Editing a minibinder against uroporphyrinogen-III synthase

The surface covered by the binder was an arginine-rich patch of uroporphyrinogen-III synthase from Xanthomonadaceae, formed by a helix near the start of the chain and the loops, strands and helices around it. The 86-residue minibinder met it with its first, second and fourth helices and the loop following the first. All structures were models, and whether an edit strengthened, weakened or maintained binding was decided by computation, not measurement.

Target sequence: MTRPDQARTPWYLLSLRPANNHAALRRAVARYGGGLIALSPWRLKRLDSPETRSALASALTASTLVFTSPEAVRAAHALQTLRTSPGQVWLCVGASTARVLQQCGITRVLHPTQMNSEGLLTLLAQQPPTEVGLITAPGGRDLLQQKLLENGIRLHRADVYERQPLRLRTATLDTLQRNATRSLLALSSAEALALLLPQWPDNLRRILYQRPVIATSKRLEDLACARGFISVYRATGPLPRQLAATAAAFRPDKTAQ

Starting binder: MKSFEEKLSEEQLDELADSVPDSLFGVGDEPLNSEEQIEKLEKFLAGEGSDPDSEEYMKNPENKEQYLNNIRIILKDLKEAEEERR

Structure prediction before any mutation:
């Protein structure tokens, strides 16, 4: 029943994405015959209190709207159908957020070429608004809010989801221990790694330090090396297919031969 | 009749996959490889087994047919990738 050396030895990519956000990476890995073990450091919990709804309604009245993530769009849309109003300007941080807005029917959306808070601030500076509705989540650097307030812009902030920390279940750790020698780590978040490392038993940690790490950036590559991972590689970019393609090059069947 | 996959980019397929609960791609703490994922999706589409997250989403009848169609597209993509690996 065993086929030669491709699909016959299972291999797994360890994903540090939020809970219920692993499907795209799982799909990408499956194209190379692999599976995915979800090590979610958080879930993204949509907020649905009367206070949240009131803050969102207020934010959506602003002439300029800013969405900071795909989940901010999804959470907001679930609370209140997003619709354009005449004269409103719809901005977001990056292309992935813009696509989710477009899926909600908001077709004229702008995002900066530099897809981060600094790029968004540069875009806003070209035609500074008098007010901004900011649809987002708590945490992060708050650079965007800080700079908007420093420039005298009236800010209507709505936090529509939050990161809710998760501990690894015993069953998840058992699964990881059983498969550790056939696993590779996809490192897409420094904070996720910092939360998960203390939860790994010593014997598991020793094994995982010997496994390939696929980092999405130079900064994360350097971080993994500094933390003691021995075999660290960089994907061509952060997309699921880029991570999976790089991981597949180092899967156990290929490296063991 | 046009193939749905001929019109979808990889980014669109990733977004479609994210519309489906993780539980359909794996069984909690027991991960599935590509062949096992295909089998699970086939069983789900055939009405074998249940998935609470999917059942909740499908309570809205307007969602149900689109949801099942999305799963069929994902399954076809997985099968084509598996065939290309042979």
């Amino acid at each position: 029943m065993t086929r030669p050396d491709q699909a016959r030895t299972p291999w797994y990519l360890l994903s540090l994405r939020p809970a219920n956000n692993h499907a795209a990476l799982r799909r990408a890995v499956a194209r190379y015959g692999g599976g995915l073990i979800a090590l979610s450091p958080w879930r993204l919990k949509r907020l649905d209190s009367p206070e949240t709804r009131s803050a969102l309604a207020s934010a959506l009245t602003a002439s300029t709207l800013v969405f900071t993530s795909p989940e901010a769009v999804r959470a907001a849309h679930a609370l209140q159908t997003l619709r354009t109003s005449p004269g409103q300007v719809w901005l977001c941080v990056g292309a992935s957020t813009a696509r989710v807005l477009q899926q909600c029917g908001i077709t004229r959306v702008l995002h900066p070429t530099q897809m981060n808070s600094e790029g968004l601030l540069t875009l806003l500076a070209q035609q500074p608004p008098t007010e901004v509705g900011l649809i987002t989540a708590p945490g992060g650097r708050d650079l965007l809010q800080q700079k908007l307030l420093e420039n005298g812009i009236r800010l209507h902030r709505a936090d529509v989801y939050e990161r809710q920390p998760l501990r690894l279940r015993t069953a998840t750790l058992d699964t990881l221990q059983r498969n550790a020698t056939r696993s590779l780590l996809a490192l897409s978040s420094a904070e996720a790694l910092a939360l998960l490392l203390p939860q790994w038993p010593d014997n598991l940690r020793r094994i995982l330090y010997q496994r390939p790490v696929i980092a999405t950036s130079k900064r994360l590559e350097d971080l993994a090396c500094a933390r003691g991972f021995i075999s660290v590689y960089r994907a061509t970019g952060p997309l699921p297919r880029q991570l999976a393609a790089t991981a597949a090059a180092f899967r156990p069947d290929k490296t063991a031969q | 009749m046009k193939s749905f996959e001929e019109k979808l980019s990889e980014e669109q397929l990733d977004e479609l996959a994210d519309s489906v609960p993780d539980s359909l791609f794996g069984v909690g703490d027991e991960p599935l490889n590509s062949e096992e994922q295909i089998e699970k999706l086939e069983k789900f589409l055939a009405g074998e087994g249940s998935d609470p997250d999917s059942e909740e989403y499908m309570k809205n009848p307007e969602n149900k047919e689109q949801y099942l169609n999305n799963i069929r597209i994902i399954l076809k993509d997985l099968k084509e990738a598996e065939e290309e690996r042979r």

Each candidate added edits to the working design, meaning the best binder so far, and was compared with it. Edits always refer to binder residues.

Candidate 1. In E15M+D77A, two acidic residues became nonpolar. Binder E15, in the first helix, had hydrogen-bonded to target Q103, while D77, in the fourth, had formed salt bridges with target R27 and R31. The candidate was predicted to bind worse and was dropped. Its model did not settle reliably on the target, so the new contacts were unknown. Neither methionine nor alanine can pair with an arginine's charge, and the lost polar links were a plausible cause.

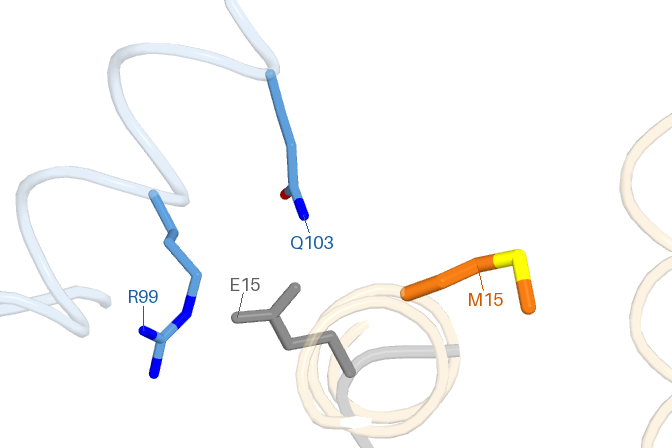
E15M overlaid on the earlier pose near target R99 and Q103, with the old side chain in gray, the new one in orange and target residues in blue. These views use one predicted model apiece and draw its polar contacts as dashes; the text counts only contacts that most of the models share.

Candidate 2. E15L+F25G replaced the same glutamate, the partner of target Q103, along with a loop phenylalanine that had rested against target R26. Predicted binding was weaker, and the starting design was retained. Again no dependable binding arrangement emerged. Leucine cannot make the glutamate's hydrogen bond, and glycine removes a broad packing surface while loosening the backbone. Either could have been responsible.

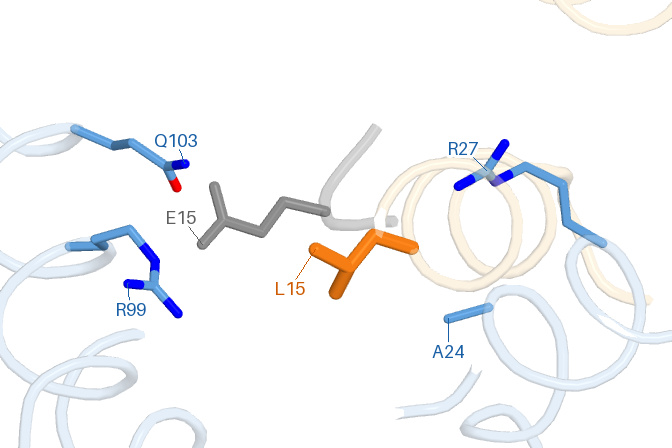
E15L overlaid on the earlier pose, with target A24, R27, R99 and Q103.

Candidate 3. G28D+A81L enlarged two small residues. Binder G28, in the loop, had made no consistent contact, and A81, in the fourth helix, had touched target R31. The pair was expected to enhance affinity and became the working design. The binder shifted, bringing D28 against target A38 and L81 against both A30 and R31. Binder Q12 and E15 gained hydrogen bonds to target Q103 and S96, respectively, while a few other contacts lapsed. Leucine probably covered the target's alanine and the hydrocarbon stem of its arginine more fully, though the gain could not be assigned to one edit.

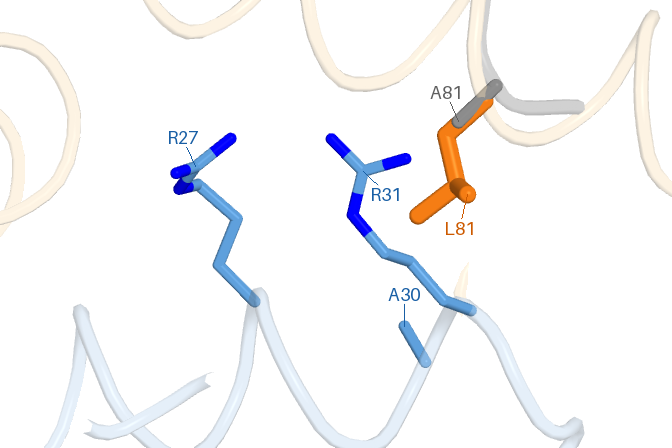
A81L with the old binder overlaid on the new pose, beside target R27, A30 and R31.

Candidate 4. Both edits of N63Q+E84W lay in the fourth helix. Binder N63 had hydrogen-bonded to target T81 and to the backbone and side chain of target H77, whereas E84 had only grazed target R31. This candidate was predicted to bind much worse and was discarded. Its placement on the target was uncertain. Glutamine's extra carbon may have upset closely spaced hydrogen bonds, or the bulky tryptophan may have found no room.

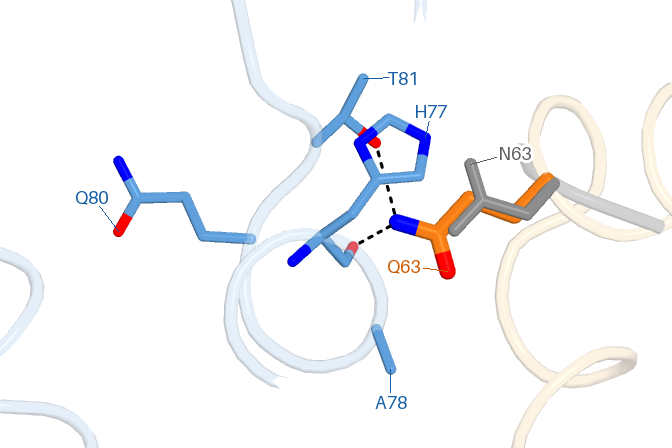
N63Q with target H77, A78, Q80 and T81.

Candidate 5. E10D+Q66E shortened an acidic side chain in the first helix and added a charge in the fourth. Binder E10 had formed salt bridges with target R27 and R31, and Q66 had lain just within reach of target Q103. The edits were expected to reduce affinity sharply and were not kept. The model gave no trustworthy contacts. Aspartate retains glutamate's charge but may have been too short to reach the arginines, although the new charge at position 66 could also have mattered.

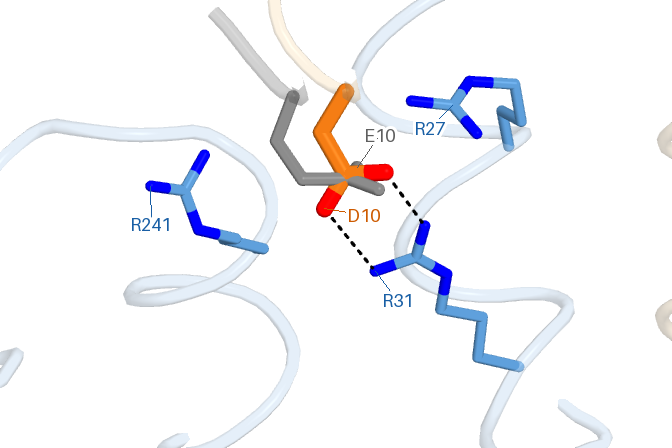
E10D with target R27, R31 and R241.

Candidate 6. D29S+N33S introduced two serines into the loop. Binder D29 had formed a salt bridge with target R169, packed against A171 and T172, and hydrogen-bonded through its backbone to T175. Binder N33 had brushed target T9. Predicted binding was stronger, making this the working design. S29 kept the A171 contact and the backbone bond but lost the salt bridge, and S33 had no regular partner on the target. These contacts did not explain the improvement.

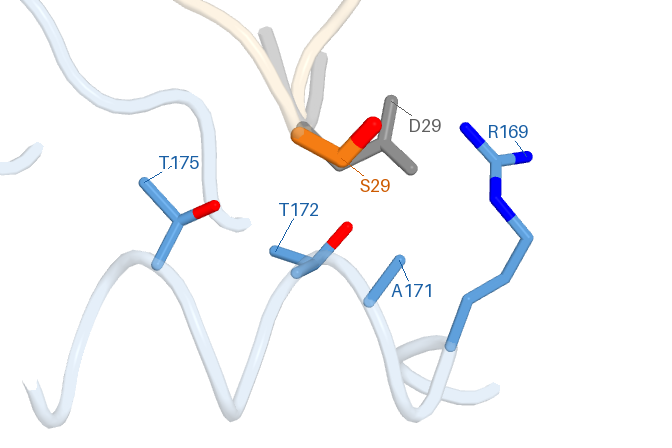
D29S with target R169, A171, T172 and T175.

Candidate 7. Q37R+D77N altered the second and fourth helices. Binder Q37 had made marginal contact with target R26, and D77 had held a salt bridge with target R27. The result was predicted to bind far worse and was set aside. No convincing complex was modelled. Both edits made the binder more positive opposite arginines, so repulsion from R26 and loss of attraction to R27 were reasonable suspects. As in candidate 1, removing the charge of D77 accompanied a decline.

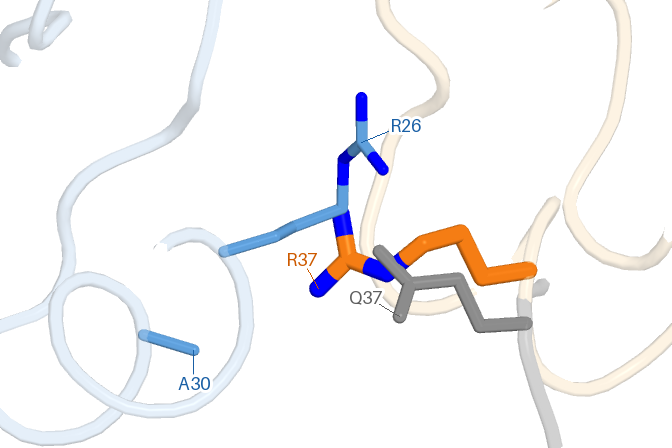
Q37R with target R26 and A30.

Candidate 8. D14E+D18E lengthened two aspartates in the first helix by one carbon each. Binder D14 had packed against target A24 and formed a salt bridge with R27. Binder D18 had touched target N21 and hydrogen-bonded to the backbone of A23 and A24. Predicted binding was much weaker, so the working design stood. The binder moved: E14 turned to target P240 and R241, and E18 paired with target R17 while resting on A24. Binder E11 lost its own salt bridge to R241. The new salt bridges apparently did not make up for the ones given up and the lost backbone bonds.

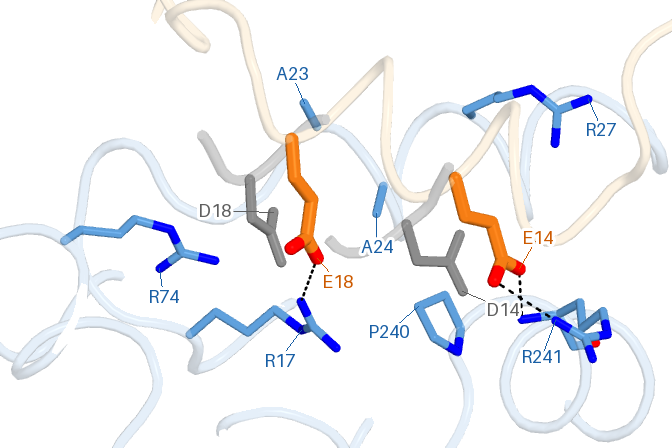
D18E and D14E with target R17, A23, A24, R27, R74, P240 and R241.

Candidate 9. D28E+P31A changed the loop at two points. Binder D28 had only skimmed target A38, T172 and T175, while P31 had packed against target Y12 and T175. The pair was expected to reduce affinity greatly and was rejected. The binder's position could not be modelled with confidence. Proline both stiffens a loop and offers a ring that suits an aromatic neighbor, so alanine may have cost shape and packing together. The effect of the longer acid at position 28 was not separable.

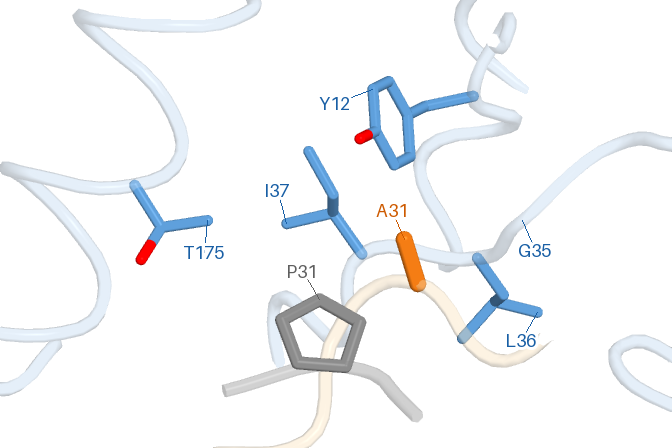
P31A with target Y12, G35, L36, I37 and T175.

Candidate 10. D14E+E56T again replaced the aspartate that contacted target A24 and R27, this time alongside a third-helix glutamate with no lasting target contact. The candidate was predicted to bind much worse and was not carried forward. E14 once more abandoned R27 for target P240 and R241, and T56 scarcely reached target A78. Binder E15 and D18 also lost contacts. Seeing the same switch with two different companion edits suggested that position 14 needed aspartate's shorter reach, although D14E was never tested alone.

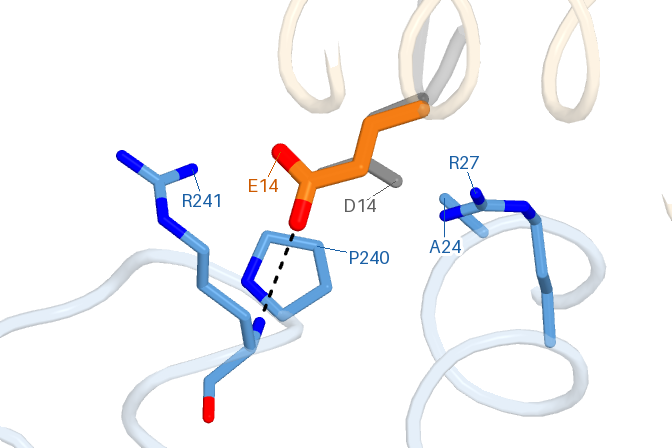
D14E with target A24, R27, P240 and R241.

Candidate 11. S29D+Q37I restored the loop aspartate and put a branched hydrophobic residue in the second helix. Binder S29 had touched target A171 and made a backbone hydrogen bond to T175, and Q37 had only brushed target R26. The edits were expected to enhance affinity and were adopted. D29 regained its salt bridge with target R169, and I37 packed against R26. Binder V27 also settled onto target R26 and L36, while D18 and D22 lost some contacts. Nonpolar packing around R26 was a plausible source of the gain. Since improvements had accompanied both removing and restoring D29, its own contribution remained unclear.

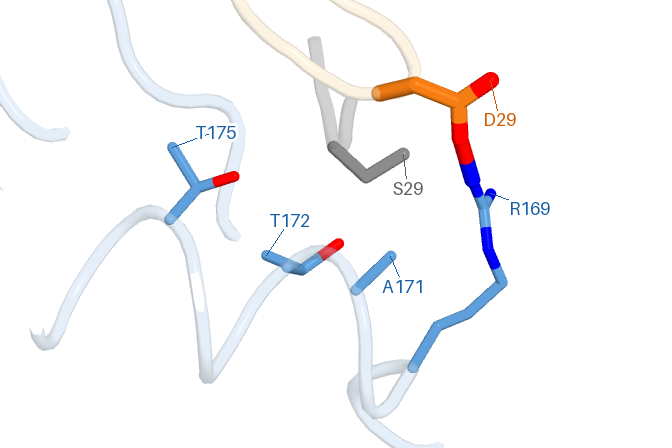
S29D with target R169, A171, T172 and T175.

Candidate 12. E15S+D18V removed two charges from the first helix. By this point binder E15 formed a salt bridge with target R99, and D18 paired with target R17 and hydrogen-bonded to the backbone of A24. Predicted binding was far weaker, and the edits were dropped. The model offered no reliable view of the interface. Serine is short and uncharged, and valine's side chain cannot hydrogen-bond, so the loss of these polar anchors was the likely reason.

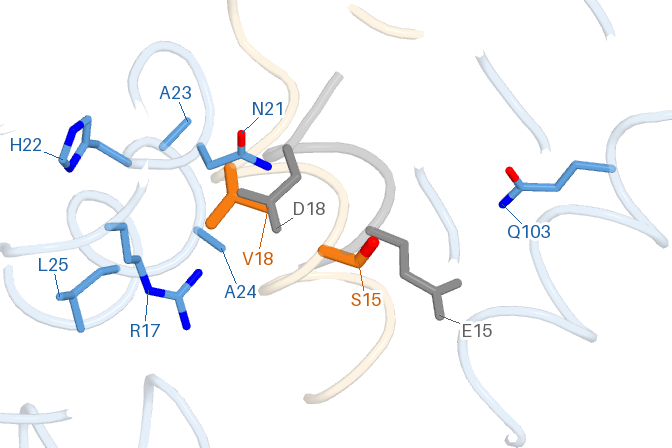
D18V and E15S overlaid on the earlier pose, with target R17, N21, H22, A23, A24, L25 and Q103.

Candidate 13. D22E+F25N edited the early part of the loop. Binder D22 had packed against target N20 and made two hydrogen bonds with it, and F25 had covered target A23 and R26. This version was predicted to bind considerably worse and was discarded. E22 touched target A19 and N20 but kept only one of the bonds. N25 still touched A23, yet met R26 only through a backbone hydrogen bond. Binder D18 also lost its salt bridge to target R17. A small amide was probably a poor substitute for the aromatic ring, in keeping with candidate 2.

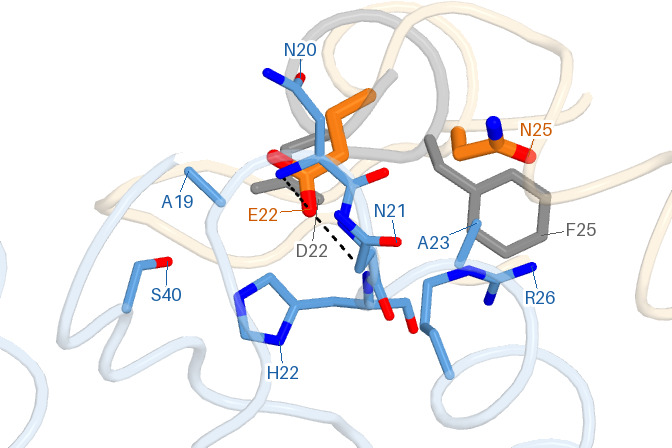
D22E and F25N with target A19, N20, N21, H22, A23, R26 and S40.

Candidate 14. E82Y+R85F placed two aromatic residues near the end of the fourth helix. Binder E82 had no persistent target contact, and R85 had lain against target R31. The pair was expected to reduce affinity substantially and was not kept. With no credible bound arrangement to inspect, the contacts left the cause open. The rings may have fitted poorly or disturbed the end of the helix.

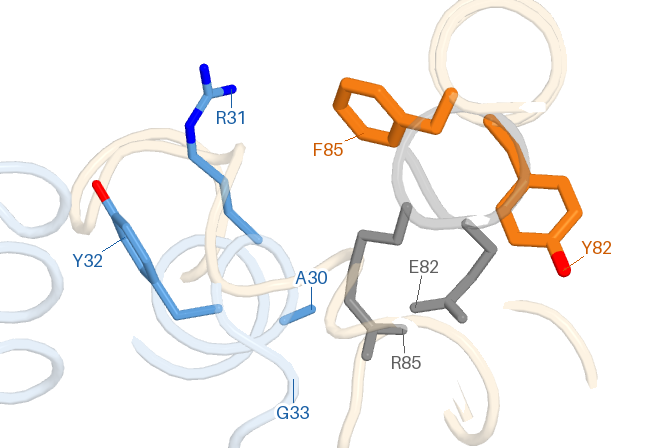
R85F and E82Y overlaid on the earlier pose, with target A30, R31, Y32 and G33.

The best design overall was candidate 11, which carried G28D+N33S+Q37I+A81L, with position 29 back at its original aspartate. It was predicted to bind far better than the starting design, and its interface was modelled with confidence.

Final binder: MKSFEEKLSEEQLDELADSVPDSLFGVDDEPLSSEEIIEKLEKFLAGEGSDPDSEEYMKNPENKEQYLNNIRIILKDLKELEEERR

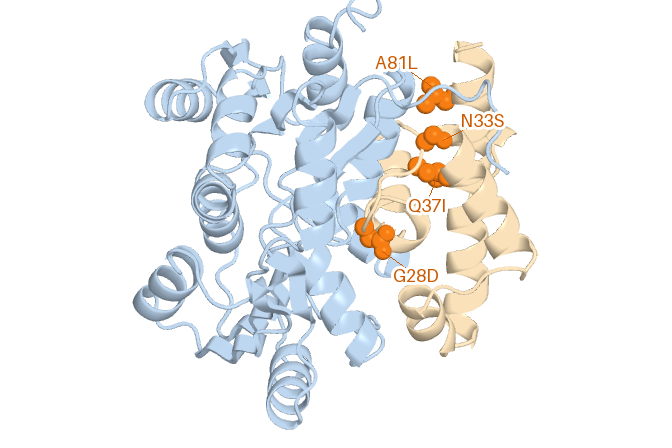
The whole final complex, with the target in pale blue, the binder in pale orange and side chains that differ from the start as orange spheres.

The predictions favored a binder that met this target's arginines with acidic side chains of the right length. Binder E10, D14 and D77 converged on target R27, while E11, E15 and D18 paired with target R241, R99 and R17, respectively. In the loop, binder D22 hydrogen-bonded to target N20, and D29 and E30 paired with target R169 and R178, although position 29 also tolerated serine.

They also favored nonpolar packing beside those charges: binder F25, V27 and I37 around target R26, L81 against target A30 and R31, and P31 against target Y12 and T175. Because edits came in pairs, the lessons for single positions were inferences. On that basis, the predictions argued against neutralizing binder positions 15, 18 or 77, exchanging aspartate and glutamate at 10 or 14, shrinking F25 or P31, placing a positive charge at 37, and adding aromatic bulk at the end of the fourth helix.